The target is a sulfurtransferase from a Paracoccaceae bacterium.

Target sequence: MGNASGFCVTEALPQEAWSELSSRQSACLVDVRTKEEWTFVGVPNLESLGKKVIFVEWQEYPRMSYNPSFVDRLMEEIGEQPVDDLYFICRSGVRSMEAAHVVSSHLSSLGKKIRCVNVAEGFEGTLNMEKHRGGHSGWKARNLAWYQY

Starting antibody Fv, numbered sequentially along each chain: VH: EVQLQESGPSLVKPSQTLSLTCSVTGDPIRIPEWSWIRKFPGNKLEYMGYIDDDGDTSYHPSLKSRISITRDTSKNQHYLQLSSVTTEDTATYYCANLYLDYWGEGTLVTVSA VL: DIVLTQSPATLSVTPGDSVSLSCRASQSIIVLLHWYQQKSHESPRLLIKYAAFSVSGIPSRFSGSGSGTDFTLSINSVETEDFGMYFCQQNYSRSQTFGGGTKLEIK

The predicted pose of the binder on its target:
Amino acid sequence: MGNASGFCVTEALPQEAWSELSSRQSACLVDVRTKEEWTFVGVPNLESLGKKVIFVEWQEYPRMSYNPSFVDRLMEEIGEQPVDDLYFICRSGVRSMEAAHVVSSHLSSLGKKIRCVNVAEGFEGTLNMEKHRGGHSGWKARNLAWYQY
Amino acid sequence: EVQLQESGPSLVKPSQTLSLTCSVTGDPIRIPEWSWIRKFPGNKLEYMGYIDDDGDTSYHPSLKSRISITRDTSKNQHYLQLSSVTTEDTATYYCANLYLDYWGEGTLVTVSA
Amino acid sequence: DIVLTQSPATLSVTPGDSVSLSCRASQSIIVLLHWYQQKSHESPRLLIKYAAFSVSGIPSRFSGSGSGTDFTLSINSVETEDFGMYFCQQNYSRSQTFGGGTKLEIK
Repeated sequence: MGNASGFCVTEALPQEAWSELSSRQSACLVDVRTKEEWTFVGVPNLESLGKKVIFVEWQEYPRMSYNPSFVDRLMEEIGEQPVDDLYFICRSGVRSMEAAHVVSSHLSSLGKKIRCVNVAEGFEGTLNMEKHRGGHSGWKARNLAWYQY
Repeated sequence: EVQLQESGPSLVKPSQTLSLTCSVTGDPIRIPEWSWIRKFPGNKLEYMGYIDDDGDTSYHPSLKSRISITRDTSKNQHYLQLSSVTTEDTATYYCANLYLDYWGEGTLVTVSA
Repeated sequence: DIVLTQSPATLSVTPGDSVSLSCRASQSIIVLLHWYQQKSHESPRLLIKYAAFSVSGIPSRFSGSGSGTDFTLSINSVETEDFGMYFCQQNYSRSQTFGGGTKLEIK
């Protein structure tokens, strides 16, 4: 809940995000993980919804430093397409929350009313007691479409 | 609701190692990254470092040679060790999550001969 | 390290006054700046995240603004429970830092 300039970053569970992406033409999913994660872990698959995932790294491997081109690259990927909602996903919801706030502030400064939503639990979710992900939370555990190479 | 509680000795002698434990309860989502912060006399806060969900650490450069943050996920605990302490390490020590929106109550550690 | 300079160091006010606290970063941190309150004998409490976003449970009289290097925490109509220390903190770099603090005290 944010109230400066009337903007707020909200959260949605993976299933809620899927539902919105399915029903709203102007909703987009942005995966802010590293290129290495996309390559070796897998990515969300929106092909059945007729949509593409936008891929822009929030932080870059190996040092996980902030990507200074993040906002510019995201705006480039959106281009002129009509977008009302941006859903942000990362591994477990931490990086995507930061990215959502930064993008929300940027869009507000441009006078754009685009809702930024963090996908809670992320793509893989959190570690269980055995240090495994993907079993009890996240996009994968919620049985939403995804693929890997 | 997430609750954090620091524990450990309140008095440590110079040149010894300060060891603190943070116990976490009420974490239904399991917050993946944990931090240690200290407050010096005179109200100065210093971010000491964190441990992420992969077990990788990041430390304040001035502490890098003396600090170790570790964890035991089976006990939902994480630990701070600070070696070779001096009186300048006297501070209230806090554990917190990554967003620094969940803080422990803090524990005052005095370094004195 | 990214240095956060808070001013003023001390601000003496009467309840009901509106005040602004300044935090200046030594380099741009975009909006990765957060505000905390710490009252005597309490742990810090997050007031404002990402420069301007409200935090659940925090009174609406607290608001934040700014981006880049200059940031402001505003308190509209200070109440007696608001007296204490206020800190800004950045997480733009892995070497996170806090500002030196502003003490808000009764005049």

All structures and effects described here come from computation, not from experiment.

The first candidate combines heavy R30K with light S54R. In the starting template, heavy Arg30 grazes target Thr126 and light Ser54 grazes target Asn3. With this pair, predicted binding suffers. Arg54 rests against Asn3, but Lys30 finds no steady partner, and light Arg94 loses its hydrogen bond to the backbone of target Arg63. Neither substitution can be blamed individually.

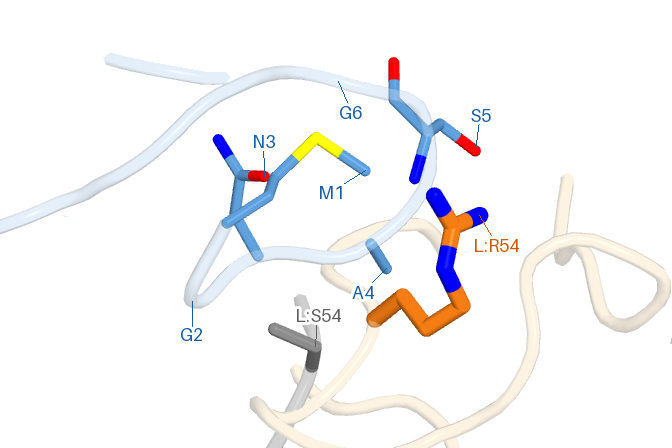
Light S54R near target Met1 to Gly6, with the old side chain gray, the new one orange and target residues blue. In every panel, a dashed line is a polar contact in that particular model; the discussion ignores those that don't recur across predictions.

Light S54L changes only the serine beside target Asn3. Versus the template, it is predicted to bind worse. No reliable pose emerges, but a small polar residue may suit the target's N-terminal loop better than a greasy one.

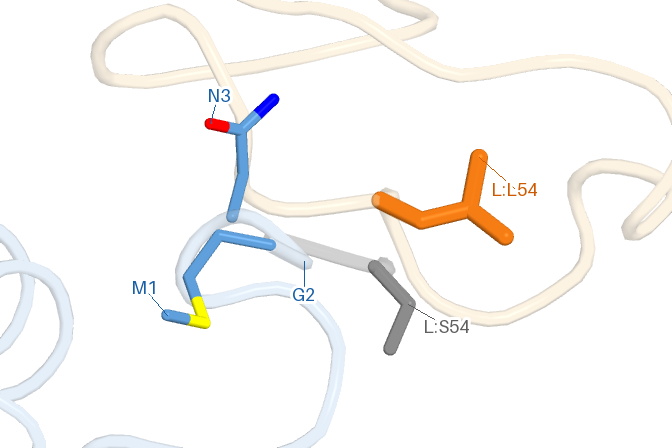
Light S54L beside target Met1, Gly2 and Asn3.

Light Y50L replaces a CDR-L2 tyrosine lying against Glu98 and His101 on a target helix. On this prediction, binding would be much weaker. The binder cannot be placed with confidence; leucine probably fails to reproduce the ring's broad, flat contact.

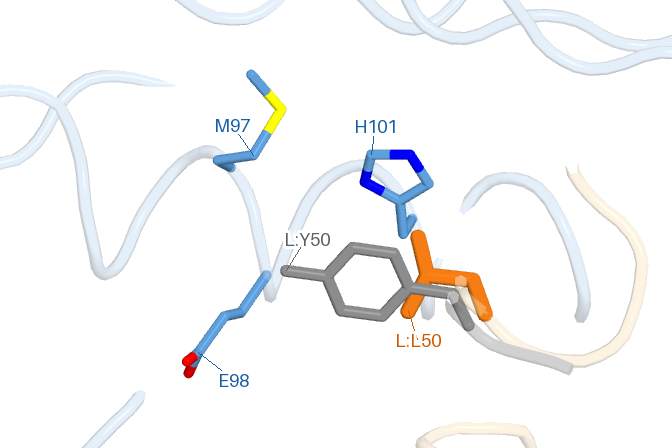
Light Y50L, overlaid on the template's pose, with target Met97, Glu98 and His101.

Next, heavy D54S joins light I30T/A52V/S54A. Heavy Asp54 forms salt bridges with target Arg91 and Arg133, while light Ile30 leans on target Tyr66, and light Ala52 and Ser54 skim target Ala4 and Asn3. Per the model, the combination probably impairs recognition severely. The pose is uncertain. Losing the charge that faces the arginines is a plausible cause, though untested alone.

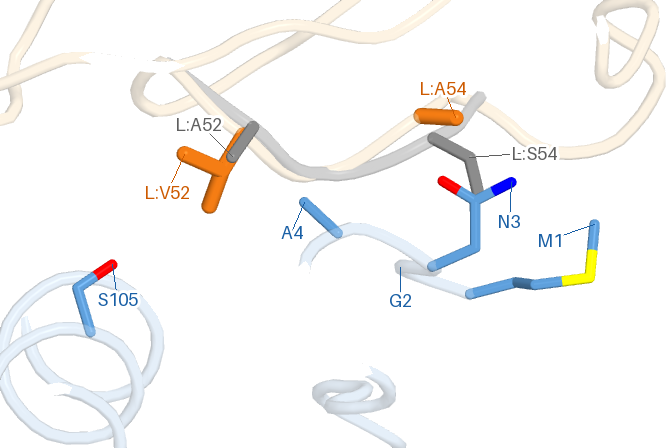
Light A52V/S54A, overlaid on the template's pose, near target Met1 to Ala4 and Ser105.

Heavy L100R comes with light A52S. Heavy Leu100, in CDR-H3, has no steady target contact, and light Ala52 only brushes target Ala4. Taken as a pair, they appear to favor predicted binding strongly, and this candidate becomes the template. Arg100 forms a salt bridge with target Glu11, and Ser52 lightly meets target Met1, Gly2 and Asn3. Heavy Asp53 gains contact with target Thr126 and a hydrogen bond to the Leu127 backbone, and heavy Arg30 reaches target His136, although heavy Leu98 and light Arg94 lose contacts. The new charge pair is an attractive explanation, but neither substitution is isolated.

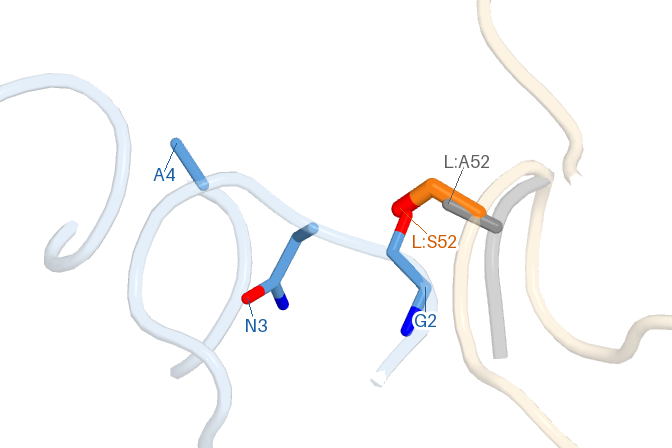
Light A52S beside target Gly2, Asn3 and Ala4.

Another candidate carries heavy Y99R and light I30F/Y50H/F53W. Heavy Tyr99 hydrogen-bonds to target Glu11, Asn118 and the Gly93 backbone, and lies against Met97. Light Ile30 touches target Val102, light Tyr50 covers target Met97, Glu98 and His101, and light Phe53 sits among target Asn3, Cys8, His101, Ser104 and Ser105. Carrying these substitutions, the binder is greatly impaired in predicted binding. No dependable pose results; altering three interface rings together may disrupt too much packing.

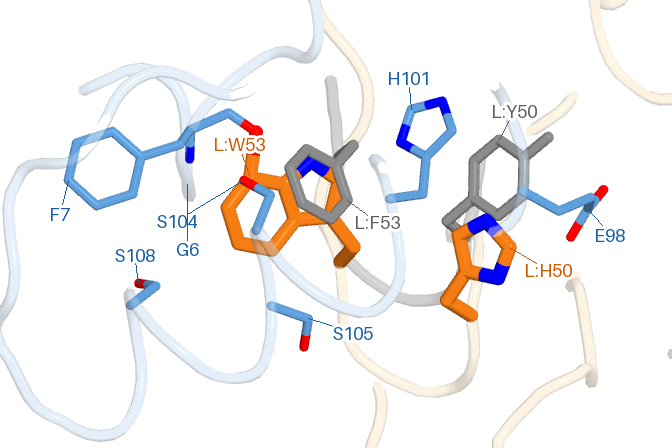
Light Y50H/F53W near target Phe7, Glu98, His101, Ser104 and Ser105.

Light F53W now appears alone, enlarging the ring between the target's N-terminal loop and the helix bearing His101. Here, computed binding suffers badly. Trp53 keeps most of the old neighbors and adds target Phe7 and Val9, but leaves Ser105. These contacts do not explain so large a loss, though the bulkier ring may fit awkwardly.

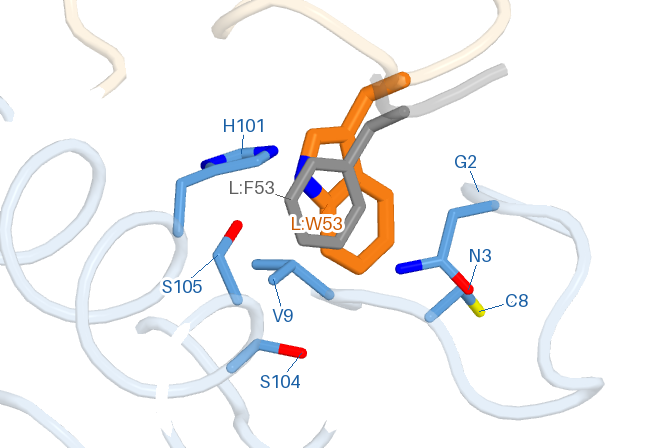
Light F53W among target Asn3, Cys8, Val9, His101, Ser104 and Ser105.

Heavy P32F replaces a CDR-H1 proline that rests on target Thr126. Versus the template, this candidate is expected to bind worse. Phe32 adds target Ser92 and Val94, and heavy Arg30 trades target His136 for Ala120 and a salt bridge with Glu11. However, heavy Asp53 loses target Thr126, and light Phe53 loses target Cys8. A larger, less constrained residue may displace its neighbors.

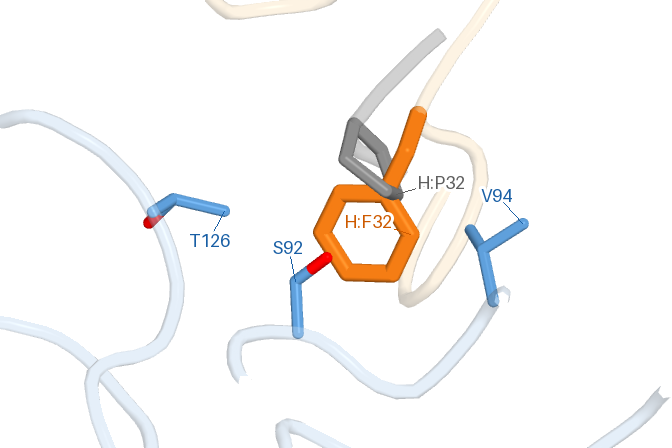
Heavy P32F with target Ser92, Val94 and Thr126.

Heavy D53Q is combined with light Y50N/S54N/Y92H. Heavy Asp53 forms a salt bridge with target Arg133, besides engaging Thr126 and the Leu127 backbone. Light Tyr50 covers the target helix, light Ser54 touches target Met1, and light Tyr92 meets target Tyr66. On this prediction, the set would make binding far weaker. There is no trustworthy pose, and losing either the charge or the Tyr50 ring could be responsible.

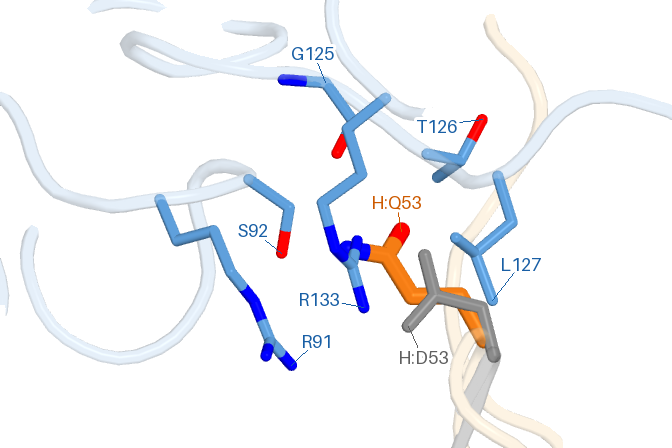
Heavy D53Q, overlaid on the template's pose, near target Arg91, Thr126, Leu127 and Arg133.

Heavy D53I with light L32V changes the same aspartate facing target Arg133, plus a leucine in marginal contact with target Trp58, Glu98 and Val102. Per the model, the pair probably impairs recognition greatly. The binder's position is unresolved. Like glutamine, isoleucine cannot form the salt bridge, which suggests that the charge matters, although neither replacement is tested alone.

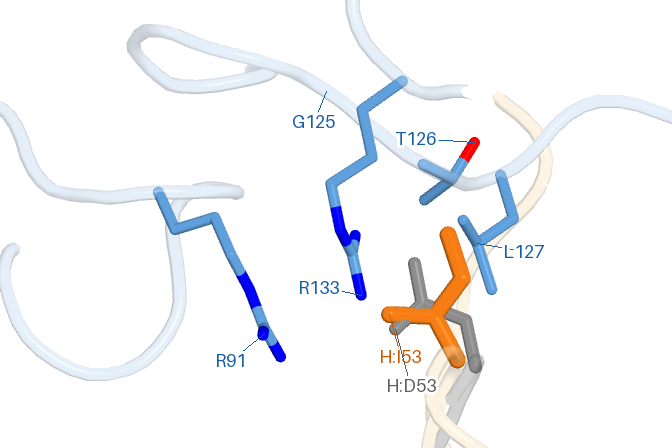
Heavy D53I, overlaid on the template's pose, near target Arg91, Thr126, Leu127 and Arg133.

Light F53Y adds a hydroxyl to the ring nestled among target Asn3, Cys8, His101, Ser104 and Ser105. Taken on its own, it appears to disfavor predicted binding strongly. Tyr53 hydrogen-bonds to the backbone of target Phe7, but of its former packing partners keeps only His101. Small gains elsewhere come with loss of the bond from heavy Asp53 to target Leu127. Together with the tryptophan result, this suggests a site with little room beyond phenylalanine.

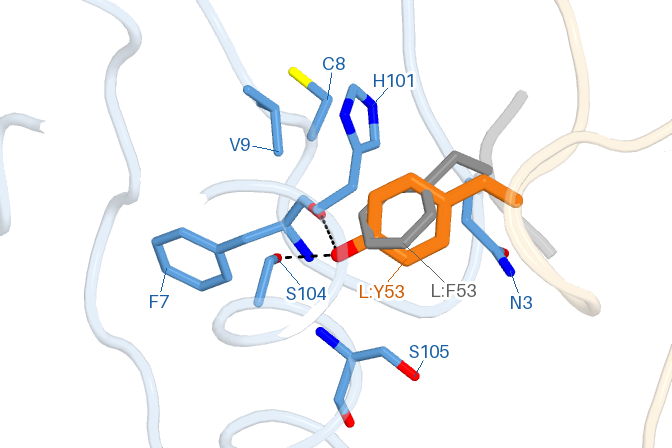
Light F53Y near target Phe7, Cys8, His101, Ser104 and Ser105.

Heavy I29S/R30S/P32L accompanies light S52K. Heavy Ile29 has no steady partner, heavy Arg30 and Pro32 touch target His136 and Thr126 respectively, and light Ser52 skims the target's N-terminus. Carrying these, the binder is impaired in computed binding. Ser29 grazes target Thr126, Ser30 has no stable contact, and Leu32 meets target Ser92 and Val94. Lys52 reaches target Phe7 and hydrogen-bonds to Ser105. As with P32F, heavy Asp53 loses Thr126 and light Phe53 loses Cys8, hinting that replacing the proline shifts the fit.

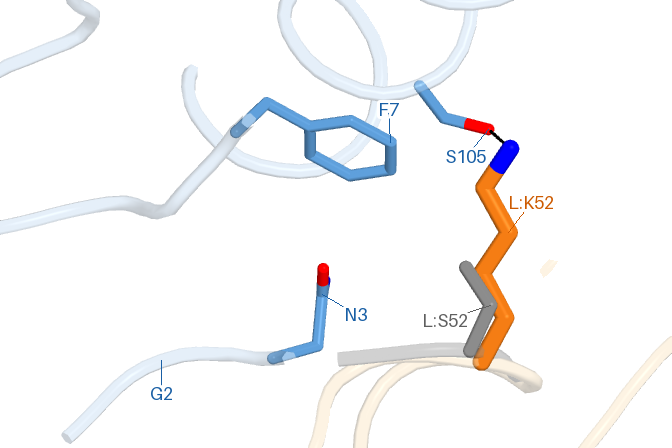
Light S52K with target Gly2, Asn3, Phe7 and Ser105.

Heavy R30P/D52S is paired with light Y50L/S52D. Heavy Arg30 touches target His136, heavy Asp52 grazes target Arg91, light Tyr50 covers the target helix, and light Ser52 borders the target's N-terminus. Predicted binding suffers severely. No credible pose is found. Y50L is very damaging alone and may suffice, so we learn little about the other substitutions.

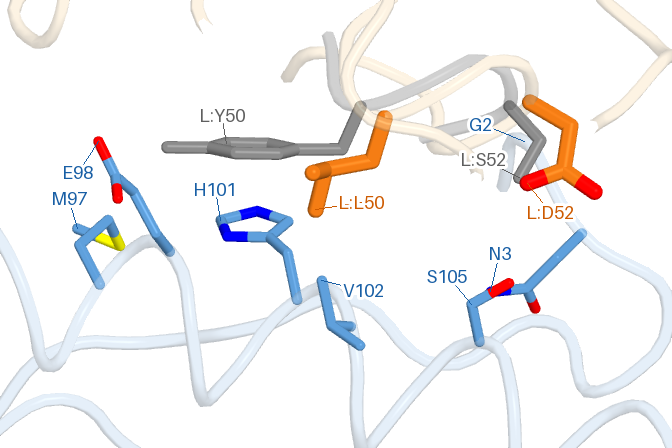
Light Y50L/S52D, overlaid on the template's pose, near target Asn3, Met97, Glu98, His101 and Ser105.

Light Y92F removes the hydroxyl from a CDR-L3 ring resting on target Tyr66. Versus the template, it is predicted to bind better, and it is carried forward. Phe92 keeps that contact, while heavy Tyr99 gains target Val94 and light Leu32 settles against target Trp58 and Val102. The hydroxyl seems dispensable, and its removal may allow closer hydrophobic packing.

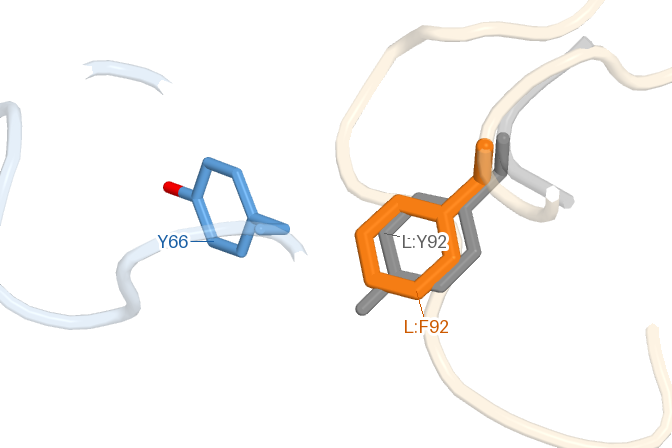
Light Y92F against target Tyr66.

Heavy R30L comes with light V31I/N91S/R94K. Heavy Arg30 touches target His136, light Val31 meets target Val102 and Ser105, light Asn91 hydrogen-bonds to target Glu98, and light Arg94 grazes target Arg63. On this prediction, the set would make binding stronger, and it becomes the template. Leu30 lies against target Glu121, while heavy Ile29 takes over His136 and makes a backbone hydrogen bond to Thr126. Ile31 meets target His101 and Val102, Ser91 only brushes Glu98, and Lys94 has no steady partner. Light Leu32 loses its recent gains. Better seating of CDR-H1 may outweigh the losses, but no single substitution can be credited.

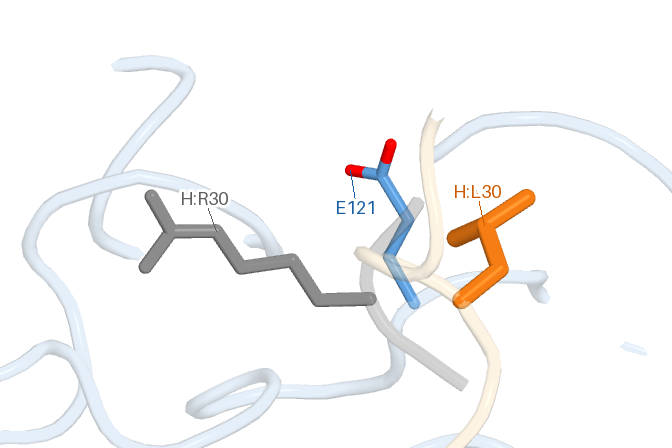
Heavy R30L beside target Glu121, with the previous binder overlaid on the new pose.

This candidate is the best overall, with a confidently modelled interface and far better predicted binding than the start. It carries heavy R30L/L100R and light V31I/A52S/N91S/Y92F/R94K.

Final sequence: VH: EVQLQESGPSLVKPSQTLSLTCSVTGDPILIPEWSWIRKFPGNKLEYMGYIDDDGDTSYHPSLKSRISITRDTSKNQHYLQLSSVTTEDTATYYCANLYRDYWGEGTLVTVSA VL: DIVLTQSPATLSVTPGDSVSLSCRASQSIIILLHWYQQKSHESPRLLIKYASFSVSGIPSRFSGSGSGTDFTLSINSVETEDFGMYFCQQSFSKSQTFGGGTKLEIK

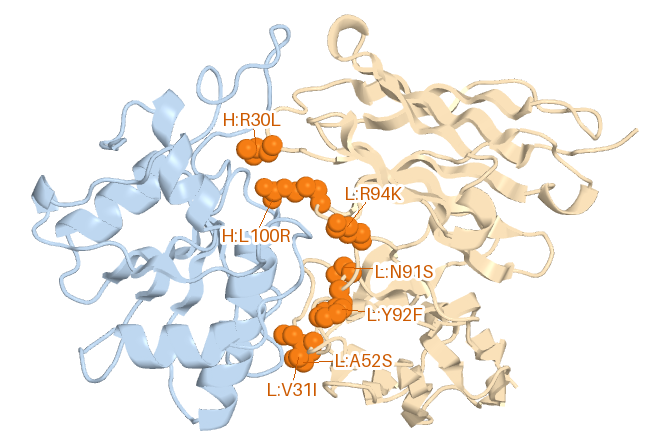
The final complex, with the target pale blue, the binder pale orange and the side chains that differ from the start as orange spheres.

For this target, the predictions favor matched charges on the heavy chain: Asp53 and Asp54 facing the target's Arg133 and Arg91 patch, and Arg100 facing target Glu11. They also favor keeping heavy Tyr99 against target Gly93, Val94 and Met97, although these heavy positions are changed only in combinations. The clearest preferences are for light-chain rings: Tyr50 over target Met97, Glu98 and His101, Phe53 against His101, Ser104 and Ser105, and Phe92 against Tyr66. Aliphatic residues at heavy 29 and 30 and light 30 and 31, with serines at light 52 and 54 near the target's N-terminus, complete the favored arrangement.

The predictions argue against losing the light Tyr50 ring, enlarging light Phe53, putting bulk at heavy Pro32 or light Ser54, and neutralizing heavy Asp53 or Asp54. New contacts alone are a poor guide, since several candidates gain them while predicted binding falls.